# Fitting a helical minibinder to a Fic protein

How can a small protein hold on to a surface where greasy and charged side chains lie side by side? Covering nonpolar groups releases water favorably, but covering a charge takes away water that the charge needs. A largely helical patch on the Fic (filamentation induced by cAMP) protein of *Hydrogenophaga taeniospiralis* poses this problem to a 63-residue minibinder with two helices.

Target sequence: MQPDPPGAIIFSDELKKAYPSEDVKDLIRSGSLRKLARGAFTTERHKPLDVVVLENWWRLAERWFPGGLVVRRSAVPGIIEREKVVYLTFGRMNGTTLIHGFRFTVSPGRPPVKGMKNMLNDHRLGKLFVSSRARAMLENLEFDIDHPESILGYGWVEDELRRLYRHQGNAGLVALCMDAGALASHFGMEKSRDELALCVERVLAASGNGRASLPRPPARRGTVT

Starting binder: MSEILEDFDKYEKDYLKYMKEYLKSSAKLGYSKEEVDEIEKLAKDHLKSKKKEVEEEVEELKK

Computed backbone of the complex, before any changes:
Amino acid sequence: MQPDPPGAIIFSDELKKAYPSEDVKDLIRSGSLRKLARGAFTTERHKPLDVVVLENWWRLAERWFPGGLVVRRSAVPGIIEREKVVYLTFGRMNGTTLIHGFRFTVSPGRPPVKGMKNMLNDHRLGKLFVSSRARAMLENLEFDIDHPESILGYGWVEDELRRLYRHQGNAGLVALCMDAGALASHFGMEKSRDELALCVERVLAASGNGRASLPRPPARRGTVT
Amino acid sequence: MSEILEDFDKYEKDYLKYMKEYLKSSAKLGYSKEEVDEIEKLAKDHLKSKKKEVEEEVEELKK
């Protein structure tokens, strides 16, 4: 008999390559393999399945949505694990799947920024991508009619800007505005860019230093119908 | 590798375009010349730092 399957997650096609069908049945019967979802199993013998999914959600997502982008509130570190939900964009898919108390919500959306595996904007997570900080700021200010709960809105954005200002001052806020402005031009997110500029303005005004707010850039994209 | 540099070139073009618009808007809203120059310096320094990171990543991949 081969040793235990590698990793905490193993898929049906990997099992078929590694074991005869009778051995797979024996592994399931003995509890050495436990089903998580259609075509997906765990080698964890005793850990609760909801915990296994929570610890390994990205392995499932990268299998089902390879090249997908983790977006909006889900791009914020720690939120997925706390809320037990991930929002992704992938091709033209639209749907929600609940697996052992963990929700995967997939929708159509803008692609990951090309070349991001090497530094430029969006982060890598295996075969998935995760929205960069600047991109996530824009996304969390863009109302989503199908999933309005998927965005964090002004409160979170302004809290993050206050943290950035405390750490990096004007240099940090200018850098974020410039990066977000470039992304917004690329994706046609000028409304969110302008809302972000307003958030920055409010953070600076609340500082009490009397310095004028950062100006709003012109919003001239796509105004003709 | 050349794809990384091409992607950065597109980003840099959009960045510089927006920076120009931002500086014009700042001046129109009554920021002093000194304040507009400071914003420009901060924006250019950030882009330069990001370009250096991209160039270092490309050099590392060549090893």

All structures and binding effects here are computational predictions, with no laboratory measurement behind them. Each design edits the running best, which at first is the starting binder, and is compared with it.

## 1. Tyr18His

Could Tyr18His cost the binder some of its grip on the target? Yes, the predicted grip loosens greatly. Tyr18, in the binder's first helix, lies against the target's Met178, Gly181 and Arg193. With histidine, no reliable bound arrangement emerges. The smaller, more polar ring probably covers this surface less well, and the starting interface seems unable to absorb the loss.

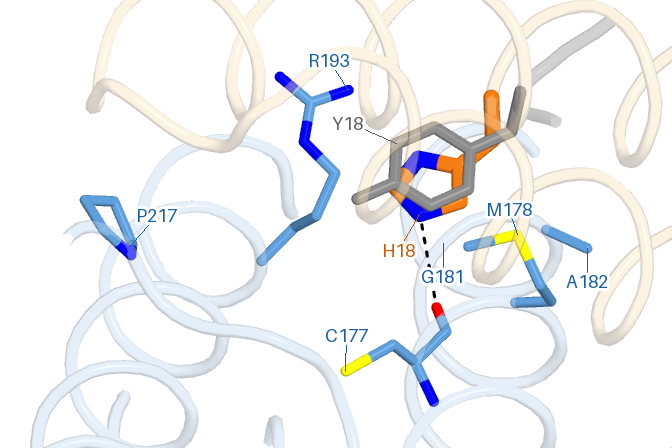
Tyr18His near the target's Met178, Gly181 and Arg193, with the old side chain in gray, the new one in orange and target residues in blue. Dashes in these pictures mark polar contacts in a single prediction; some don't hold up in repeat predictions, and the text doesn't count them.

## 2. Tyr11Phe

Does Tyr11Phe compromise recognition of the target? Yes, predicted recognition suffers. Tyr11, in the first helix, hydrogen-bonds to the target's Asp179 and rests on Ala182. Phenylalanine keeps the Ala182 contact and adds the target's Met116 and Leu120, but has no hydroxyl to offer Asp179. Elsewhere, binder Tyr18 gains the target's Pro218, while binder Met19 leaves its Met178. The extra packing apparently does not repay these losses.

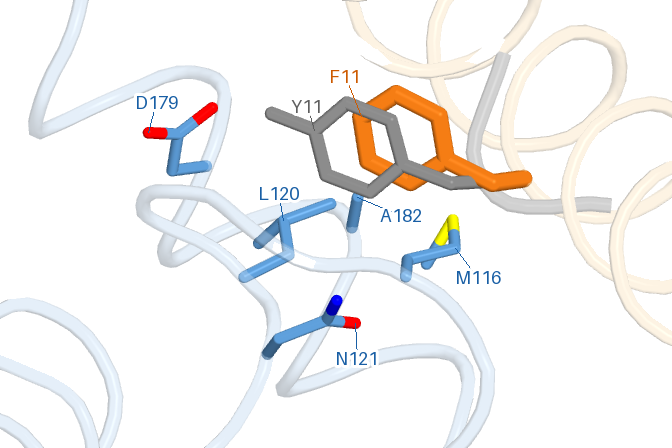
Tyr11Phe with the target's Met116, Leu120, Asp179 and Ala182.

## 3. Tyr22His

Does Tyr22His weaken or strengthen binding to the target? It is predicted to weaken binding sharply. Tyr22 sits one helical turn beyond Tyr18, against the target's Met178 and Pro215, and the histidine variant has no trustworthy placement on the target. Methionine and proline both make good partners for a broad aromatic face, so shrinking the ring and making it more polar plausibly removes important packing.

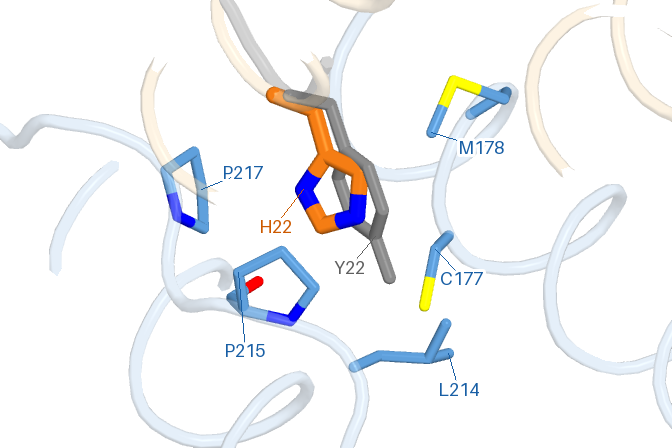
Tyr22His laid onto the earlier design's pose, beside the target's Met178 and Pro215.

## 4. Tyr18Asp

Does the Tyr18Asp variant gain or lose affinity compared with the running best? It loses a great deal of predicted affinity. A negative charge might seem a good match for the target's Arg193, but Tyr18 also covers the target's Met178 and Gly181. Aspartate is short and costly to strip of water, which may be why no convincing complex forms.

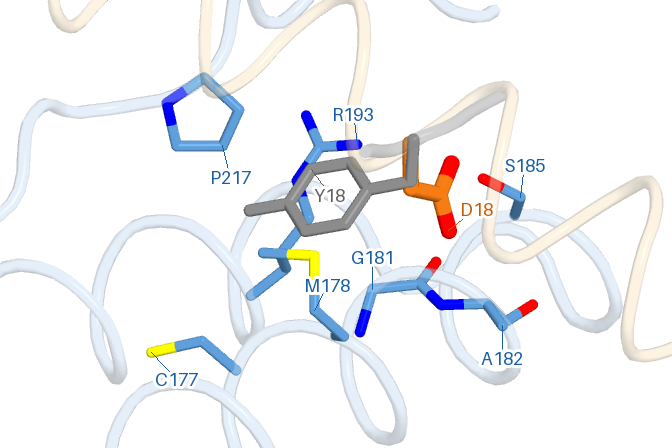
Tyr18Asp laid onto the earlier design's pose, near the target's Met178, Gly181 and Arg193.

## 5. Tyr15Ile

What is the expected binding outcome of Tyr15Ile? Probably much diminished binding. Tyr15 is another first-helix residue leaning on the target's Met178, and with isoleucine the binder's position becomes uncertain. Isoleucine is hydrophobic, but it branches near the backbone and lacks the reach and flat face of tyrosine. Shape seems to matter here as well as greasiness.

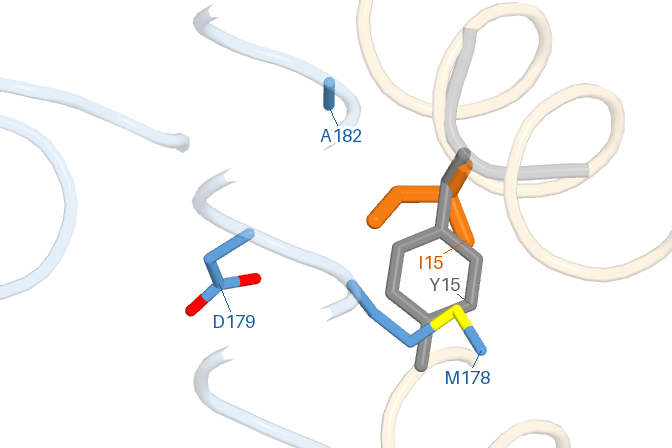
Tyr15Ile with the target's Met178, Asp179 and Ala182.

## 6. Ala43Asp

How would you describe the impact of Ala43Asp on binding? Strongly negative, by prediction. Ala43 meets the target's Met178 from the binder's second helix, and the aspartate variant yields no dependable bound structure. A likely reason is that a larger, charged group is forced into a nonpolar spot suited to a methyl group.

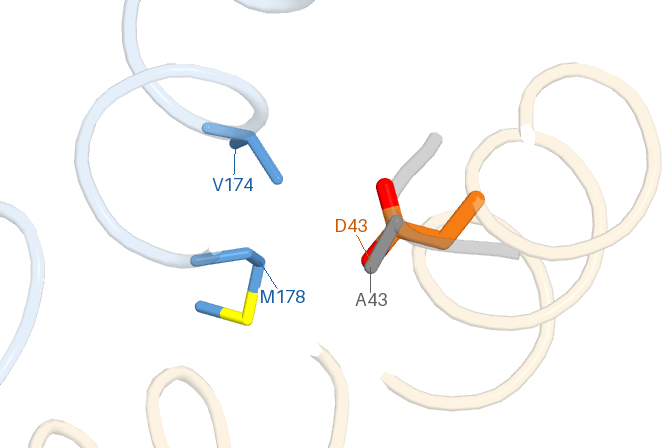
Ala43Asp laid onto the earlier design's pose, next to the target's Val174 and Met178.

## 7. Ser25Phe

Could Ser25Phe cost the binder some of its grip? No, the modelled grip tightens. Ser25, late in the first helix, only grazes the target's Pro218, whereas phenylalanine settles against its Leu198 and Glu201. The binder also shifts: its Tyr22 now touches the target's Ala197 and hydrogen-bonds to Glu201, and its Leu29 reaches the target's Leu214. The ring appears to extend the interface over poorly used surface, though the shift may contribute too. This design becomes the running best.

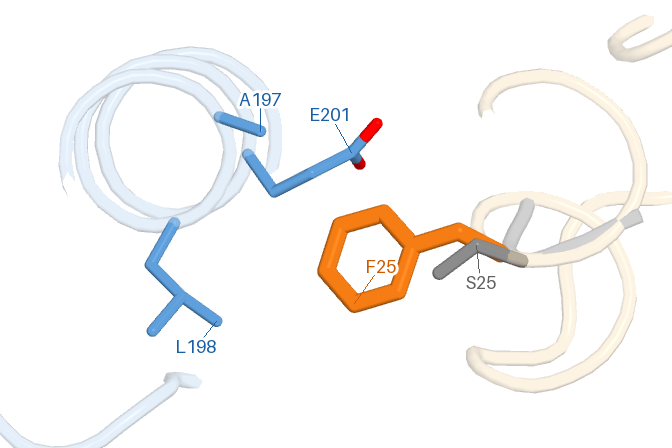
Ser25Phe near the target's Ala197, Leu198 and Glu201, with the old binder laid onto the new pose.

## 8. Ala43Lys

Does Ala43Lys compromise recognition of the target? Yes, severely, according to the prediction. Lysine replaces the methyl group that touches the target's Met178, and again no credible complex results. Since both charges fare badly at binder position 43, the sign is unlikely to be the issue. Bulk, burial of a charge, or both could be responsible.

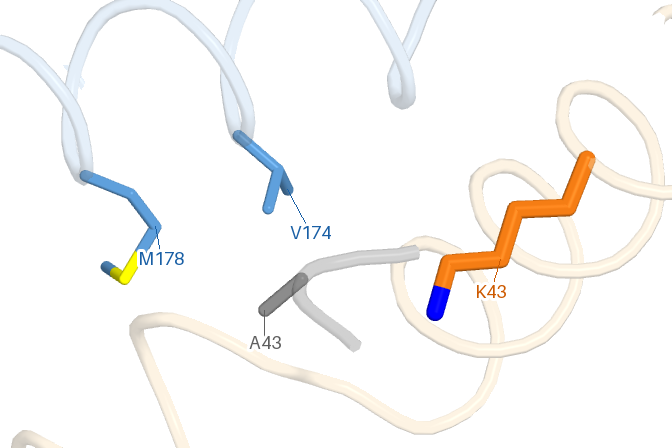
Ala43Lys laid onto the earlier design's pose, next to the target's Val174 and Met178.

## 9. Ser26Leu

Does Ser26Leu weaken or strengthen binding? It strengthens predicted binding by a wide margin. Ser26, in the first helix, hydrogen-bonds to the target's Glu201, which leucine merely brushes. Binder Tyr22 also loses its hydrogen bond to Glu201, and binder Lys50 its salt bridge to the target's Asp179. These contacts do not explain the gain. Leucine favors helices more than serine does and might steady this stretch, but that is conjecture. The running best now carries Ser25Phe/Ser26Leu.

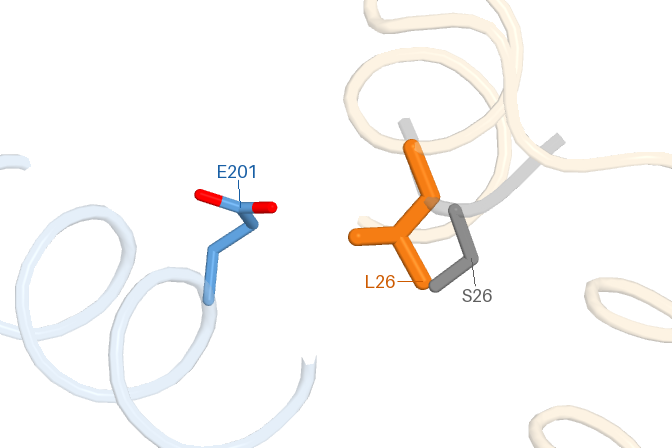
Ser26Leu beside the target's Glu201.

## 10. Met19Lys

Does the Met19Lys variant gain or lose affinity compared with the running best? Neither; computed affinity is roughly conserved. Both side chains lie against the target's Met178 from the first helix, and binder Lys50 picks up a hydrogen bond to the backbone of target Asn118. Lysine's hydrocarbon stem can presumably stand in for methionine while its charged tip stays in water. The running best keeps Met19.

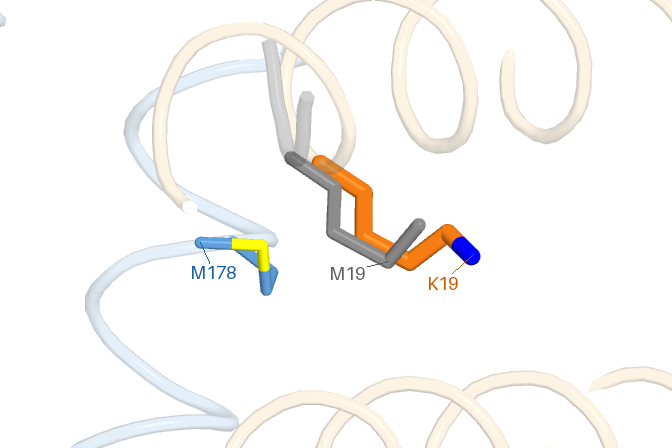
Met19Lys beside the target's Met178.

## 11. Tyr18His

What is the expected binding outcome of Tyr18His, now made alongside Ser25Phe/Ser26Leu? Probably little change. In the running best, Tyr18 contacts the target's Cys177, Met178, Gly181 and Arg193. Histidine packs against the last three and hydrogen-bonds to the Cys177 backbone, while binder Tyr22 gains hydrogen bonds to the backbone of target Ala197 and Glu201.

The same edit was very damaging in design 1. The improved binder may hold its position well enough for a smaller ring to work, so an edit's effect depends on its background. Tyr18 is retained.

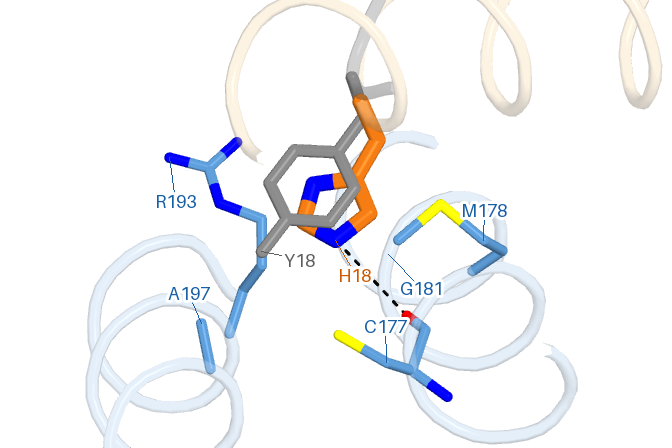
Tyr18His with the target's Cys177, Met178, Gly181, Arg193 and Ala197.

## 12. Tyr18Ile

How would you describe the impact of Tyr18Ile on binding? Very negative, most likely. Isoleucine keeps the target's Gly181 but trades Cys177, Met178 and Arg193 for Ala182 and Ser185, and the binder shifts. Binder Tyr11 loses its hydrogen bond to target Asp179, binder Asp14 leaves target Ser185, and binder Phe25 leaves target Glu201. The return of the salt bridge from binder Lys50 to Asp179 does not compensate. Taken together, the edits at position 18 suggest a need for a flat ring, with tyrosine the most dependable.

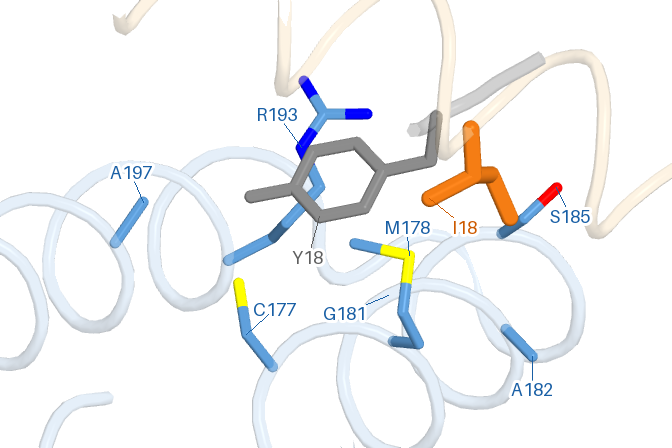
Tyr18Ile with the target's Cys177, Met178, Gly181, Ala182, Ser185 and Arg193.

## 13. Ile4Leu

Could Ile4Leu cost the binder some of its grip? No, the predicted grip stays much as before. Ile4, near the start of the first helix, has no lasting contact with the target. Leucine reaches Lys117 in a target loop, and binder Lys50 hydrogen-bonds to the backbone of target Asn118. These peripheral contacts seem to be worth little, and the edit is not carried forward.

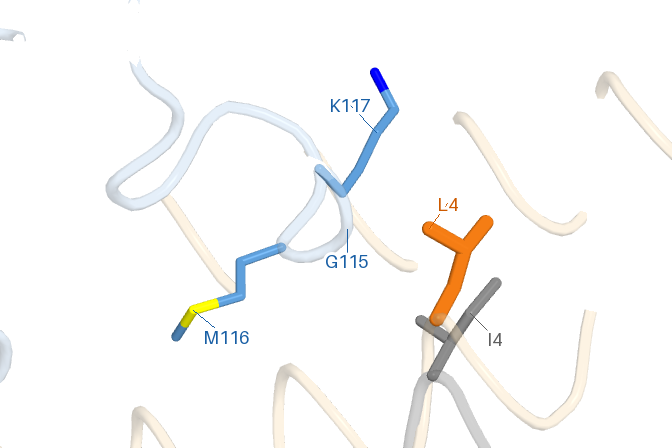
Ile4Leu near the target's Gly115, Met116 and Lys117.

## 14. Leu29His

Does Leu29His compromise recognition of the target? Yes, modelled recognition declines. Leu29, at the far end of the first helix, rests on the target's Glu201. Histidine makes only glancing contact with Glu201 and Leu198, although binder Lys50 regains its salt bridge to target Asp179. Glutamate has nonpolar carbons as well as a charged tip, and leucine may simply fit against them better.

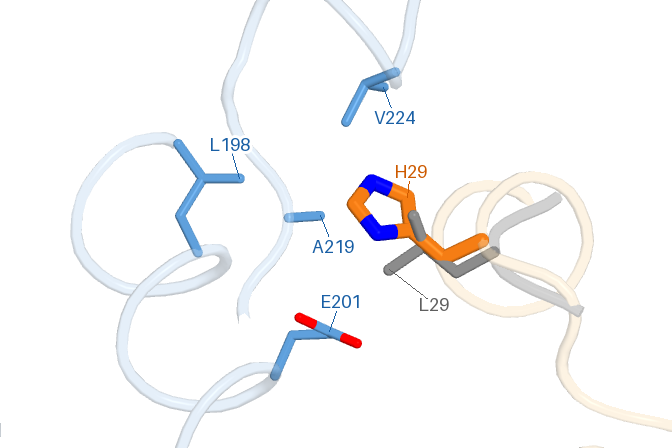
Leu29His with the target's Leu198 and Glu201.

## 15. Leu42Val

Does Leu42Val weaken or strengthen binding? The prediction is weaker binding. From the second helix, Leu42 spans the target's Asn170, Ala171 and Val174. Valine keeps Ala171 and Val174 but no longer reaches Asn170. The shorter side chain probably leaves this patch less well covered, and valine is also less suited to a helix.

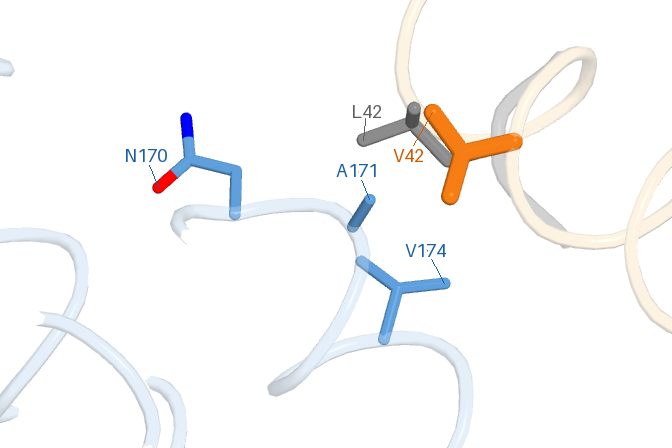
Leu42Val with the target's Asn170, Ala171 and Val174.

## 16. Leu42Ser

Does the Leu42Ser variant gain or lose affinity compared with the running best? It suffers a large loss of predicted affinity. Serine gives up leucine's contact with the target's Asn170 and scarcely reaches Ala171 and Val174. The decline from leucine through valine to serine suggests that this position depends on nonpolar bulk.

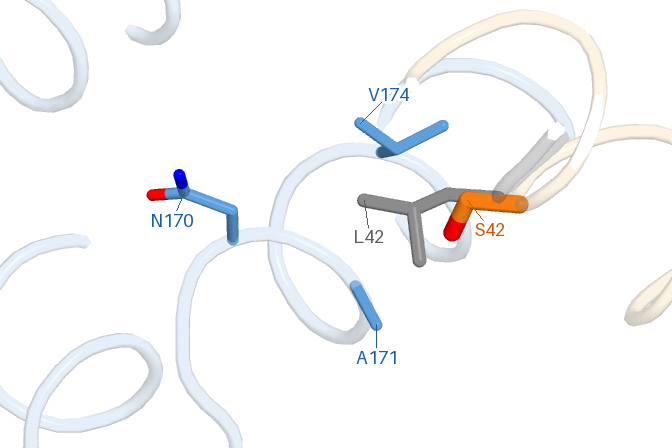
Leu42Ser with the target's Asn170, Ala171 and Val174.

## 17. Ser32Ala

What is the expected binding outcome of Ser32Ala? Probably unchanged binding. Position 32 lies in the loop joining the binder's helices, and neither serine nor alanine keeps in touch with the target. Binder Lys50 again finds the backbone of target Asn118, with no evident benefit. The hydroxyl appears dispensable, but removing it brings no gain, so Ser32 stays.

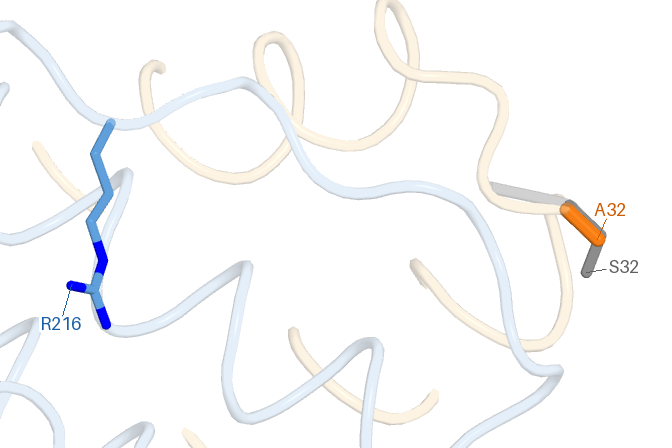
Ser32Ala with the target's Arg216.

## 18. His46Met

How would you describe the impact of His46Met on binding? Heavily negative, as computed. His46, in the second helix, packs against the target's Ala175 and Asp179 and hydrogen-bonds to Asp179. Methionine retains only Ala175. Along the same helix, binder Ile39 loses target Val174 and binder Leu42 loses target Asn170. Binder Lys50 forms its salt bridge with Asp179, but this does not rescue the design. As in design 2, the result suggests that Asp179 needs a well-placed hydrogen-bond donor.

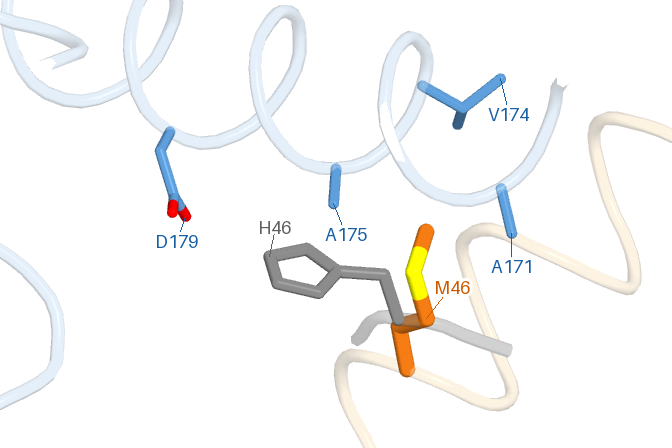
His46Met with the target's Ala171, Val174, Ala175 and Asp179.

## What this target wants from a binder

The best design overall is design 9, carrying Ser25Phe/Ser26Leu. Its predicted binding is far better than that of the starting binder, and its interface is modelled with confidence.

Final binder: MSEILEDFDKYEKDYLKYMKEYLKFLAKLGYSKEEVDEIEKLAKDHLKSKKKEVEEEVEELKK

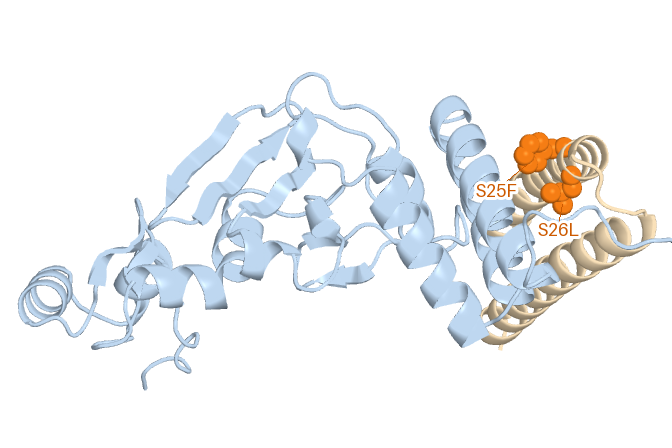
The whole final complex, with the target in pale blue, the binder in pale orange and the side chains that differ from the start as orange spheres.

The predictions favor aromatic cover around the target's Met178, supplied by binder Tyr15, Tyr18 and Tyr22, with a small, uncharged Ala43 closing in from the second helix. Histidine at position 18 is tolerated only in the improved background. For the target's Asp179, they favor hydrogen bonds from binder Tyr11 and His46. A salt bridge from binder Lys50 is no substitute, and the best design does without it.

Farther out, the predictions favor sizeable nonpolar side chains: binder Phe25 over the target's Ala197, Leu198 and Glu201, binder Leu29 against Glu201, and binder Leu42 across the target's Asn170, Ala171 and Val174. They also strongly favor leucine over serine at binder position 26, for reasons the contacts leave open. Positions 4, 19 and 32 tolerate the edits tried.

They disfavor replacing the central rings with isoleucine, putting a charge at position 43 or aspartate at 18, placing histidine at 22 or 29, shortening Leu42, and removing either donor to the target's Asp179.